Q: How does an antibody grip a surface where glutamates and arginines crowd around small hydrophobic patches? It has to cover the greasy spots without stranding a charge. The target is a barstar (barnase inhibitor) domain-containing protein from Caulobacteraceae.

Target sequence: MKRIEIDVAACRNPKEFGRVLQEAILALPGHGSSIEAFVDSMVFGTMSELSPPYMITVNGATNPEVRAFAERLSNAIGQARLERRTRRGDDSEVVLKVA

Starting antibody Fv: VH: EVQLVQSGAEVKKPGSSVKVSCKASGGTFRSLGISWVRQAPGQGLEWMGVIELLSGYTDYAQKFQGRVTITADESTSTAYMELSSLRSEDTAVYYCARRAVRYEQEARYYWGQGTLVTVSS VL: NFMLTQPHSVSESPGKTVTISCTRSSGNIGIYSVQWYQQRPGSAPTTVIYRNSNRPSGVPDRFSGSIDSSSNSASLTISGLKTEDEADYYCQSSDDSIYLMVFGGGTKLTVL

In silico complex, binder last:
């Protein structure tokens, strides 16, 4: 499993966090910064060149908006993975962990 | 190990074209593409453009738009940079550079050895 | 549309510490990862720092990278300077386009 750590202490808002995360997942041009965009790329395998399995650990999420966004995204990934396993019988082994 | 091997040095006349190759090898998870960067004698590094090997996506620096064409052969993992209408100021070392993920390391750039292109009459 | 500004040259004695700055003209330097390259005369650049502060395998731990959000700058610090550290050093970053490479003008390090 690939293990990637990102430092988001410099991020002042969810858009800036999204930019750091886009780079970490090797996002293709045109990748959005919404929770839905990241779920689409990370769980459903579009617009990203980083192949599962991987874990991304988010360090330095001291800004409340950034932390809330990262935690909502972590939860959304988990829910989308569960739905994919239930409906399709396969998985995208991706974890976003907020430290 | 990720390796980028470029074609050999070339001497060209003004107004002609040059095509430099860059063969990528070594294990990677994925890559964002192969960039071309040049360096004129005594000068800094200058980005020219990029191709993503799997998609064929290309982008070029404004300065080279219309004169540079970057292509790839996915089956051989080789990128090509062609620069047309050569001038003496195009004399430079041309590098390819690839951002790649290897093992559990995060993505970083690997560089080819460089190709000297000399434009003189 | 941004620039990375580096000092043209720095020098220091063997065994000492040098810091090379890289200031970003616009956009938050903390969200667009900074790479540092070493280039010896006649050689291709090699990566000494990627993603702000990470060292590739084989790069000595006396090389370090950091970000200062308040000055919108990155720094390469080389401690315990050796004569083989004499080289040109370039910072590089990107913007919302993840494929764009923007280079600083380069810094010539002389080890006296």

A: Every structure and outcome here is computed, and none has been measured. Binder residues carry a VH or VL label and are numbered sequentially along each chain; unlabelled residues are the target's. Initially, VL meets the helical residues Glu16, Arg19, Val20 and Glu23, while VH lies against the loop residues Leu26, Pro29 and Glu49.

Q: Do VL Tyr32→Val and VL Arg51→Val together push predicted affinity up or down?

A: The tyrosine, in CDR-L1, rests against Arg19, and the arginine, in CDR-L2, grazes Glu5, Ile6 and Glu23. Predicted affinity goes down, so the start remains the working design. No reliable pose emerges. Valine may be too short to replace either side chain.

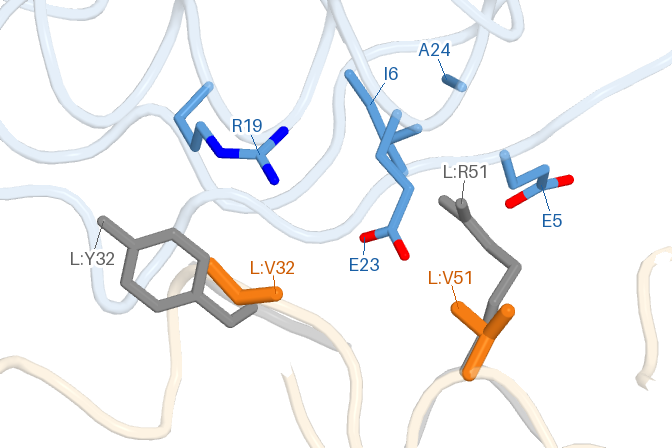
VL Tyr32→Val and VL Arg51→Val near Glu5, Arg19 and Glu23, with old side chains gray, new ones orange and target residues blue. Dashes in these pictures mark polar contacts in a single prediction; the text follows the consensus of the predictions, so the two can differ.

Q: Describe how the VH Arg99→Asn variant is expected to bind compared with the working design.

A: This CDR-H3 arginine lightly touches Glu23 and Leu26. The variant is predicted to bind far more weakly and is dropped. Its pose is uncertain, but a short polar amide plausibly offers neither a charge for Glu23 nor a greasy surface for Leu26.

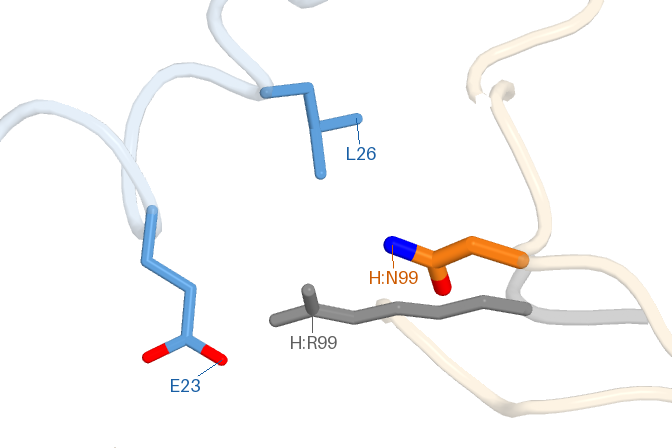
VH Arg99→Asn beside Glu23 and Leu26.

Q: What does VH Arg102→Thr do to binding?

A: This arginine, also in CDR-H3, has no lasting target contact. The substitution strengthens predicted binding and enters the working design. Threonine makes no lasting contact either, so the contacts don't explain the gain.

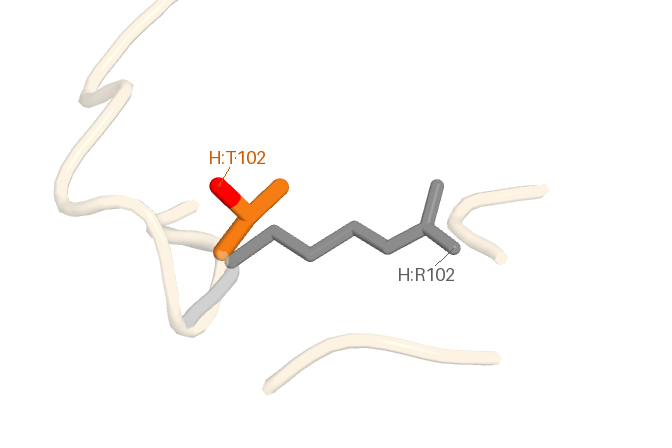
VH Arg102→Thr, with no target residue close enough to draw.

Q: Is predicted binding impaired by VH Arg99→Leu with VL Ile98→Ala?

A: The arginine now forms a salt bridge with Glu23, and the CDR-L3 isoleucine brushes Arg19 and Ala27. Yes, modelled binding is impaired, and neither is kept. Leucine finds no steady partner, while alanine sits against Pro29. Elsewhere, VH Arg30 reaches Glu49 and VL Ile31 leaves Cys11. The lost bridge or the smaller VL side chain could be responsible.

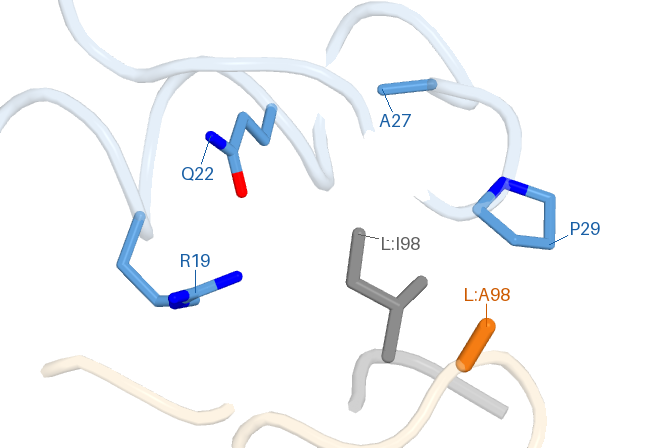
VL Ile98→Ala among Arg19, Gln22, Ala27 and Pro29.

Q: Would the antibody be predicted to bind better or worse after VH Leu32→Trp and VH Leu54→Asn?

A: The first leucine, in CDR-H1, lies against Leu26 and Glu49; the second, in CDR-H2, has no steady contact. Binding is expected to be similar, so the working design stands. Tryptophan only skims Leu26 and Ala27, and asparagine grazes Glu49. The larger ring apparently adds little useful packing.

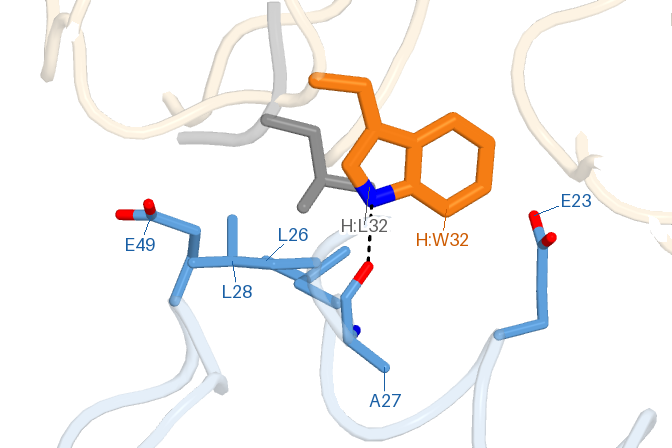
VH Leu32→Trp near Leu26, Ala27 and Glu49.

Q: Which way do VH Leu54→Ile and VL Ile31→Glu move modelled affinity?

A: The leucine has no regular partner, whereas VL Ile31, in CDR-L1, nestles against Cys11, Glu16 and Val20. Computed affinity falls sharply, and the pair is discarded. There is no dependable pose. The likelier cause is the new carboxylate, placed on a partly hydrophobic patch beside Glu16.

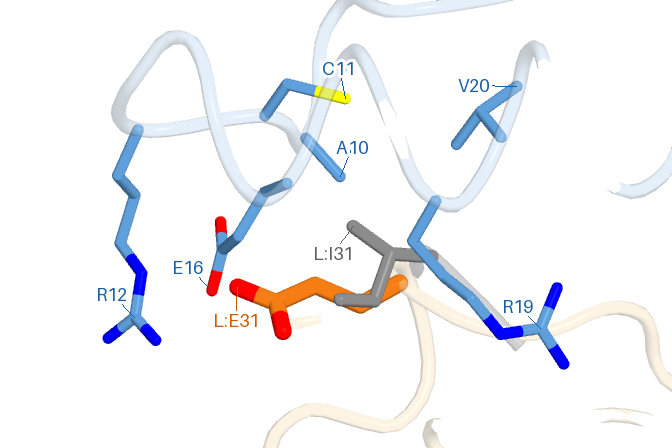
VL Ile31→Glu overlaid on the earlier design's pose, near Cys11, Glu16 and Val20.

Q: How does a variant with VH Glu52→Val and VH Tyr103→Gln compare?

A: The CDR-H2 glutamate sits near the like charge of Glu49, and the CDR-H3 tyrosine has no steady contact. The variant is predicted to bind more tightly and becomes the working design. Valine packs against Pro29, while glutamine stays unengaged. VH Leu54 now meets Glu49, VL Ile98 meets Arg19, and VL Tyr99 hydrogen-bonds to the Ala27 backbone. Relief of charge repulsion is a reasonable explanation, though neither substitution is tested alone.

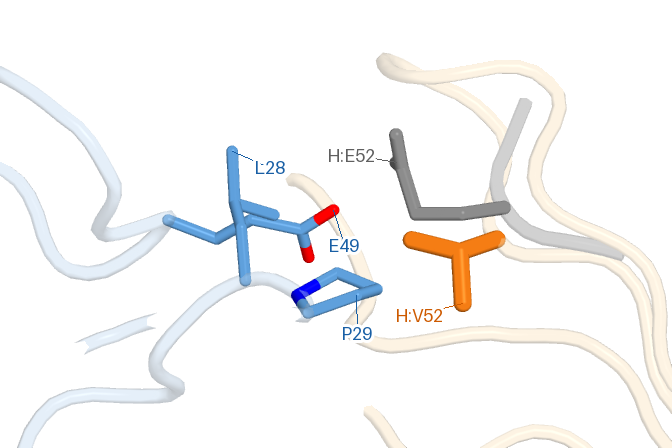
VH Glu52→Val beside Leu28, Pro29 and Glu49.

Q: What do VH Arg99→Ile and VH Gln105→Gly do?

A: The arginine lies along Glu23 and forms a salt bridge with it. The glutamine, also in CDR-H3, contacts Lys2 and Arg3 and hydrogen-bonds to the Arg3 backbone. Together the substitutions strengthen modelled binding, and both are carried forward. Isoleucine brushes Leu26, and glycine skims Lys2, Arg3 and Ile4. VH Val101 gains packing with Leu50, and VH Glu104 forms a backbone-to-backbone hydrogen bond with Arg3. The loop may settle better against the target's strand, outweighing the lost salt bridge.

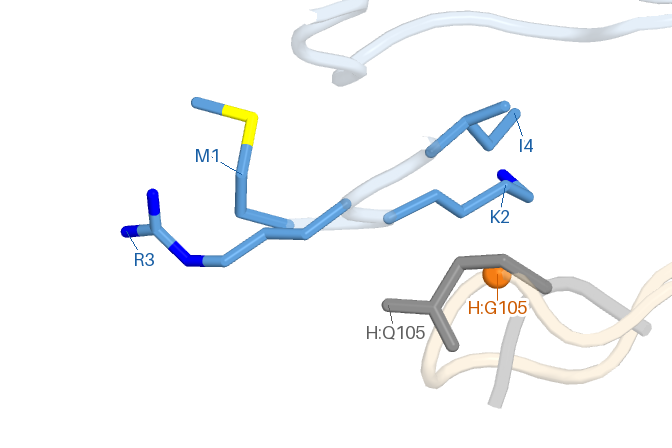
VH Gln105→Gly alongside Met1, Lys2, Arg3 and Ile4.

Q: Is computed binding impaired by VH Leu32→Lys with VH Ile99→Leu?

A: Both existing residues lightly touch Leu26, and VH Leu32 also grazes Glu49. No, predicted binding is preserved, though the pair isn't adopted. Both new side chains pack against Leu26, and lysine against Glu49 too. These closer contacts seem to add little.

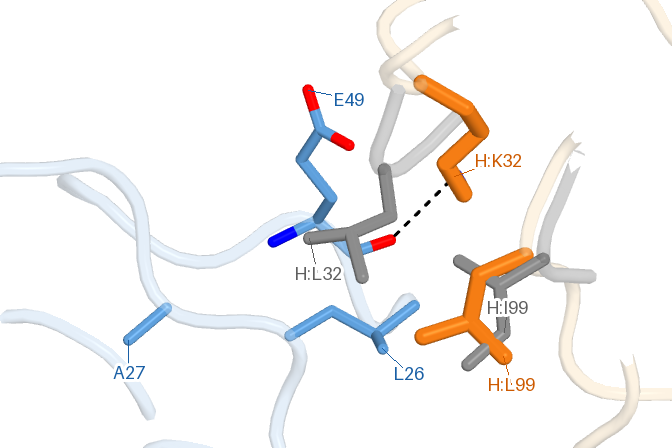
VH Leu32→Lys and VH Ile99→Leu near Leu26, Ala27 and Glu49.

Q: Would predicted binding be better or worse after VH Ser31→Arg with VL Ser33→Asp?

A: VH Ser31, in CDR-H1, hydrogen-bonds through its backbone to Glu49, and VL Ser33, in CDR-L1, hydrogen-bonds to Glu23. Binding is expected to be far worse, so both serines stay. No trustworthy pose results. Aspartate would probably repel Glu23, and arginine may also crowd the loop around Glu49.

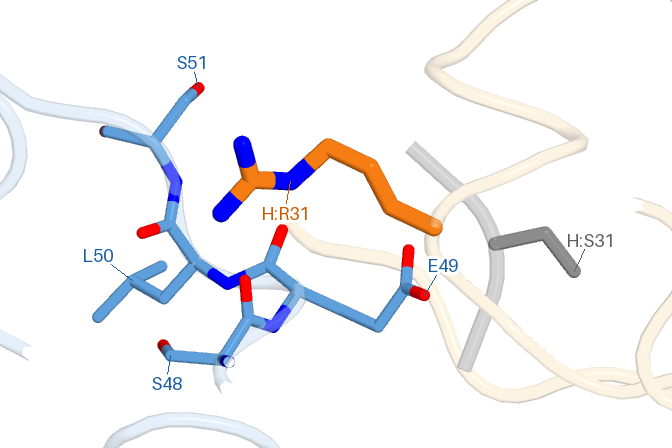
VH Ser31→Arg overlaid on the earlier design's pose, near Ser48, Glu49, Leu50 and Ser51.

Q: Does VH Ile99→Val push modelled affinity up or down?

A: Isoleucine just reaches Leu26. Predicted affinity seems to move in neither direction, and isoleucine stays. Valine has no steady contact, suggesting that this light touch contributes little.

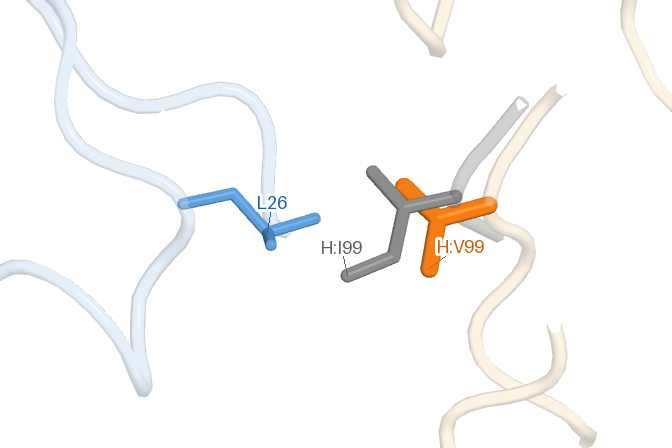
VH Ile99→Val beside Leu26.

Q: Describe how the variant with VL Arg51→Ile and VL Ile98→Leu is expected to bind.

A: The arginine grazes Ile4 and Glu5, and VL Ile98 now rests on Gln22 and Glu23. Modelled binding is far weaker, and the variant is set aside. VL Ile51 has no steady contact, VL Leu98 lies against Arg19 and Ala27, and the VH Glu104 backbone bond to Arg3 disappears. Losing positive charge near Glu5 or changing the branching in CDR-L3 may shift the fit.

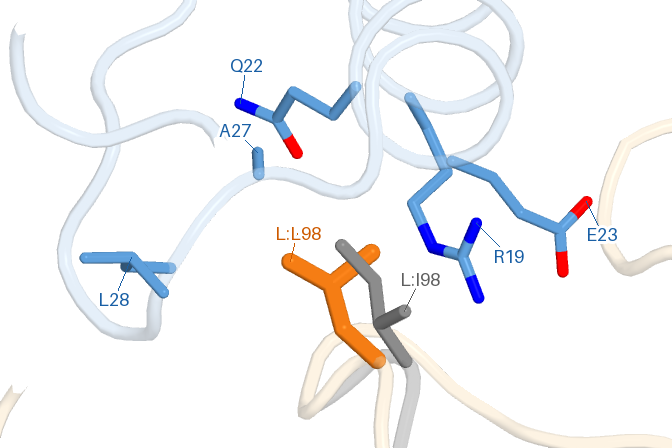
VL Ile98→Leu among Arg19, Gln22, Glu23 and Ala27.

Q: What do VH Val101→Ile and VH Glu104→Ser do to binding?

A: In CDR-H3, the valine covers Leu26 and Leu50, and the glutamate pairs its backbone with Arg3. Computed binding holds steady, and the working design is unchanged. Both sets of contacts survive, presumably because isoleucine resembles valine and a backbone bond doesn't need the glutamate side chain.

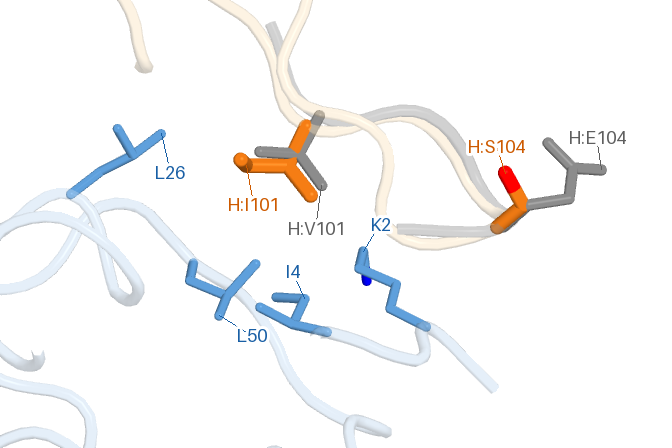
VH Val101→Ile and VH Glu104→Ser near Lys2, Ile4, Leu26 and Leu50.

Q: Is modelled binding impaired by VL Ile31→Tyr with VL Arg51→Tyr?

A: The isoleucine fits among Cys11, Glu16, Arg19 and Val20, while the arginine skims Ile4 and Glu5. Yes, predicted binding is severely impaired, and neither is retained. The pose is unresolved. Tyrosine may be too bulky for the isoleucine's niche, although losing the arginine could also matter.

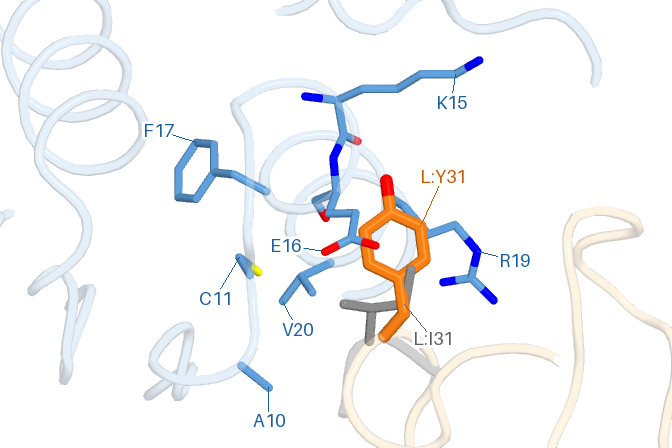
VL Ile31→Tyr overlaid on the earlier design's pose, near Cys11, Glu16, Arg19 and Val20.

Q: Would the antibody be expected to bind better or worse after VH Leu32→Lys and VL Ser33→Thr?

A: The leucine brushes Leu26 and Glu49, and the serine hydrogen-bonds to Glu23. Worse, by prediction, so both stay as they are. Lysine packs against Leu26 and Glu49. Threonine keeps the hydrogen bond and presses on Glu23, but VL Asn28 loses its bond to Glu16. Since this lysine is tolerated in another pairing, threonine's extra methyl is the likelier cause.

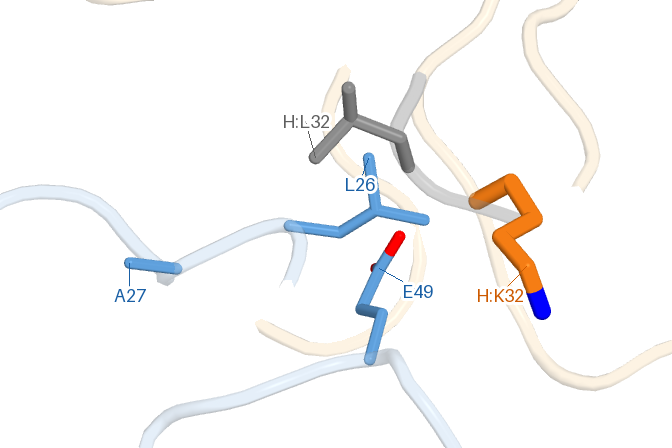
VH Leu32→Lys beside Leu26, Ala27 and Glu49.

Q: Does VL Ile98→Ala alone push predicted affinity up or down?

A: Isoleucine lies against Gln22 and Glu23. Computed affinity goes down, and isoleucine is retained. Alanine contacts Pro29 instead. VH Arg30 gains a salt bridge with Glu49 and VL Ser33 a backbone hydrogen bond to Glu23, but these apparently cannot replace the packing against the helix.

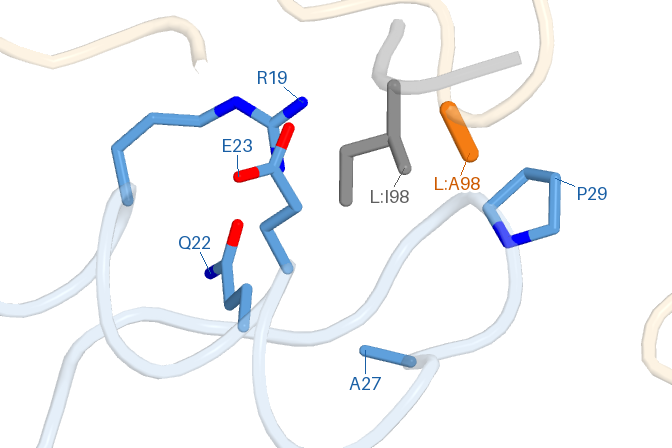
VL Ile98→Ala near Gln22, Glu23 and Pro29.

Q: How does the VL Asp96→Glu variant compare with the working design?

A: This CDR-L3 aspartate only grazes Arg19. The variant is predicted to bind about equally and isn't adopted. Glutamate keeps the charge and the glancing contact, so its extra length seems unimportant.

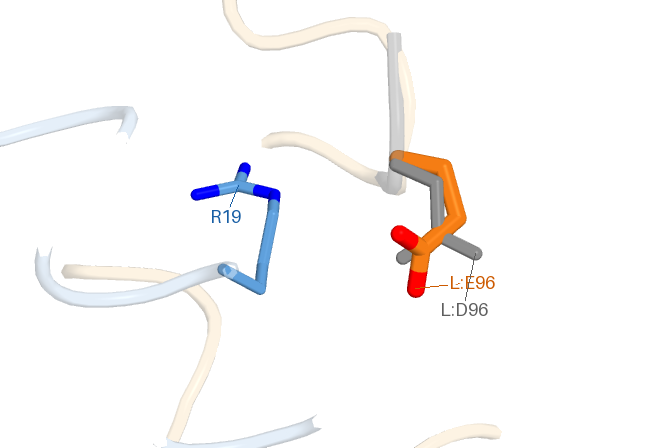
VL Asp96→Glu beside Arg19.

Q: What do VH Val101→Trp and VL Asp95→Tyr do to binding?

A: The valine sits on Leu26 and Leu50, and the CDR-L3 aspartate hydrogen-bonds through its backbone to Arg19. The pair greatly weakens modelled binding and is dropped. Tryptophan keeps both leucine contacts and adds Lys2 and Ile4, but tyrosine has no steady partner. VH Glu104 loses its bond to Arg3, VL Tyr99 its bond to Ala27, and VL Ile98 its packing on Gln22. Either large ring may displace neighboring loops.

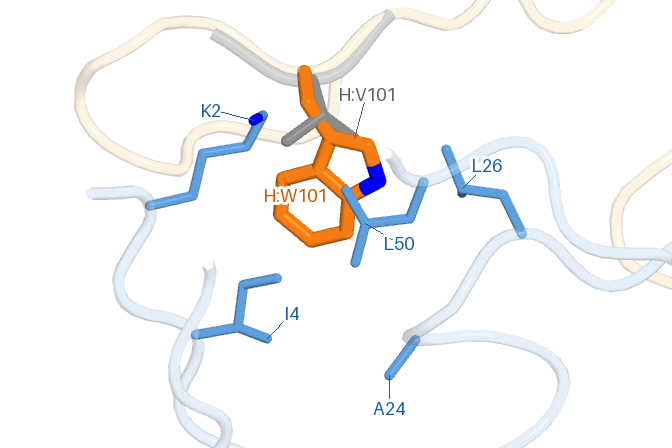
VH Val101→Trp among Lys2, Ile4, Leu26 and Leu50.

Q: Which design ranks best overall?

A: The one carrying VH Glu52→Val, VH Arg99→Ile, VH Arg102→Thr, VH Tyr103→Gln and VH Gln105→Gly, with VL unchanged. It is predicted to bind far better than the start, with a confidently modelled interface.

Its sequence: VH: EVQLVQSGAEVKKPGSSVKVSCKASGGTFRSLGISWVRQAPGQGLEWMGVIVLLSGYTDYAQKFQGRVTITADESTSTAYMELSSLRSEDTAVYYCARIAVTQEGEARYYWGQGTLVTVSS VL: NFMLTQPHSVSESPGKTVTISCTRSSGNIGIYSVQWYQQRPGSAPTTVIYRNSNRPSGVPDRFSGSIDSSSNSASLTISGLKTEDEADYYCQSSDDSIYLMVFGGGTKLTVL

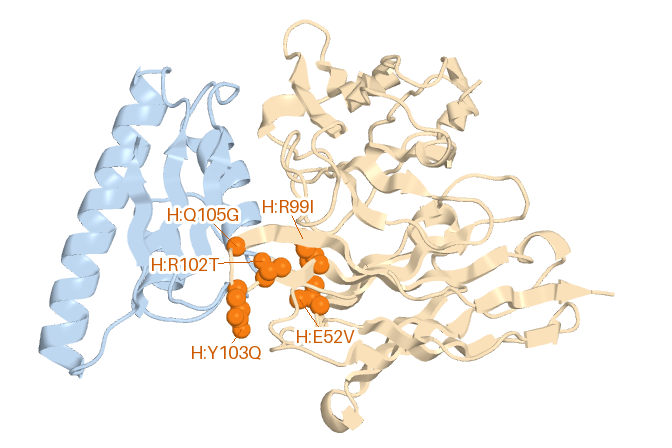
The final complex, with the target pale blue, the binder pale orange and side chains that differ from the start as orange spheres.

Q: What does this target want from a binder?

A: Along the helix, the predictions favor branched hydrophobic side chains at VL Ile31 and VL Ile98, and a small hydrogen-bond donor at VL Ser33 facing Glu23. VL Asn28 engages Glu16, while VL Tyr32 and the VL Asp95 backbone hold Arg19. Over the loops, they favor modest aliphatic residues at VH 52, 99 and 101, with VH Tyr57 and VL Tyr99 against Pro29. At the strand, they favor a CDR-H3 whose backbone pairs with Arg3, here with glycine at VH 105.

They argue against asparagine at VH 99 and alanine at VL 98. Less certainly, because the evidence comes from paired substitutions, they disfavor acids at VH 52, VL 31 and VL 33, which face target glutamates, large rings at VL 31, VL 95 and VH 101, and removal of VL Arg51.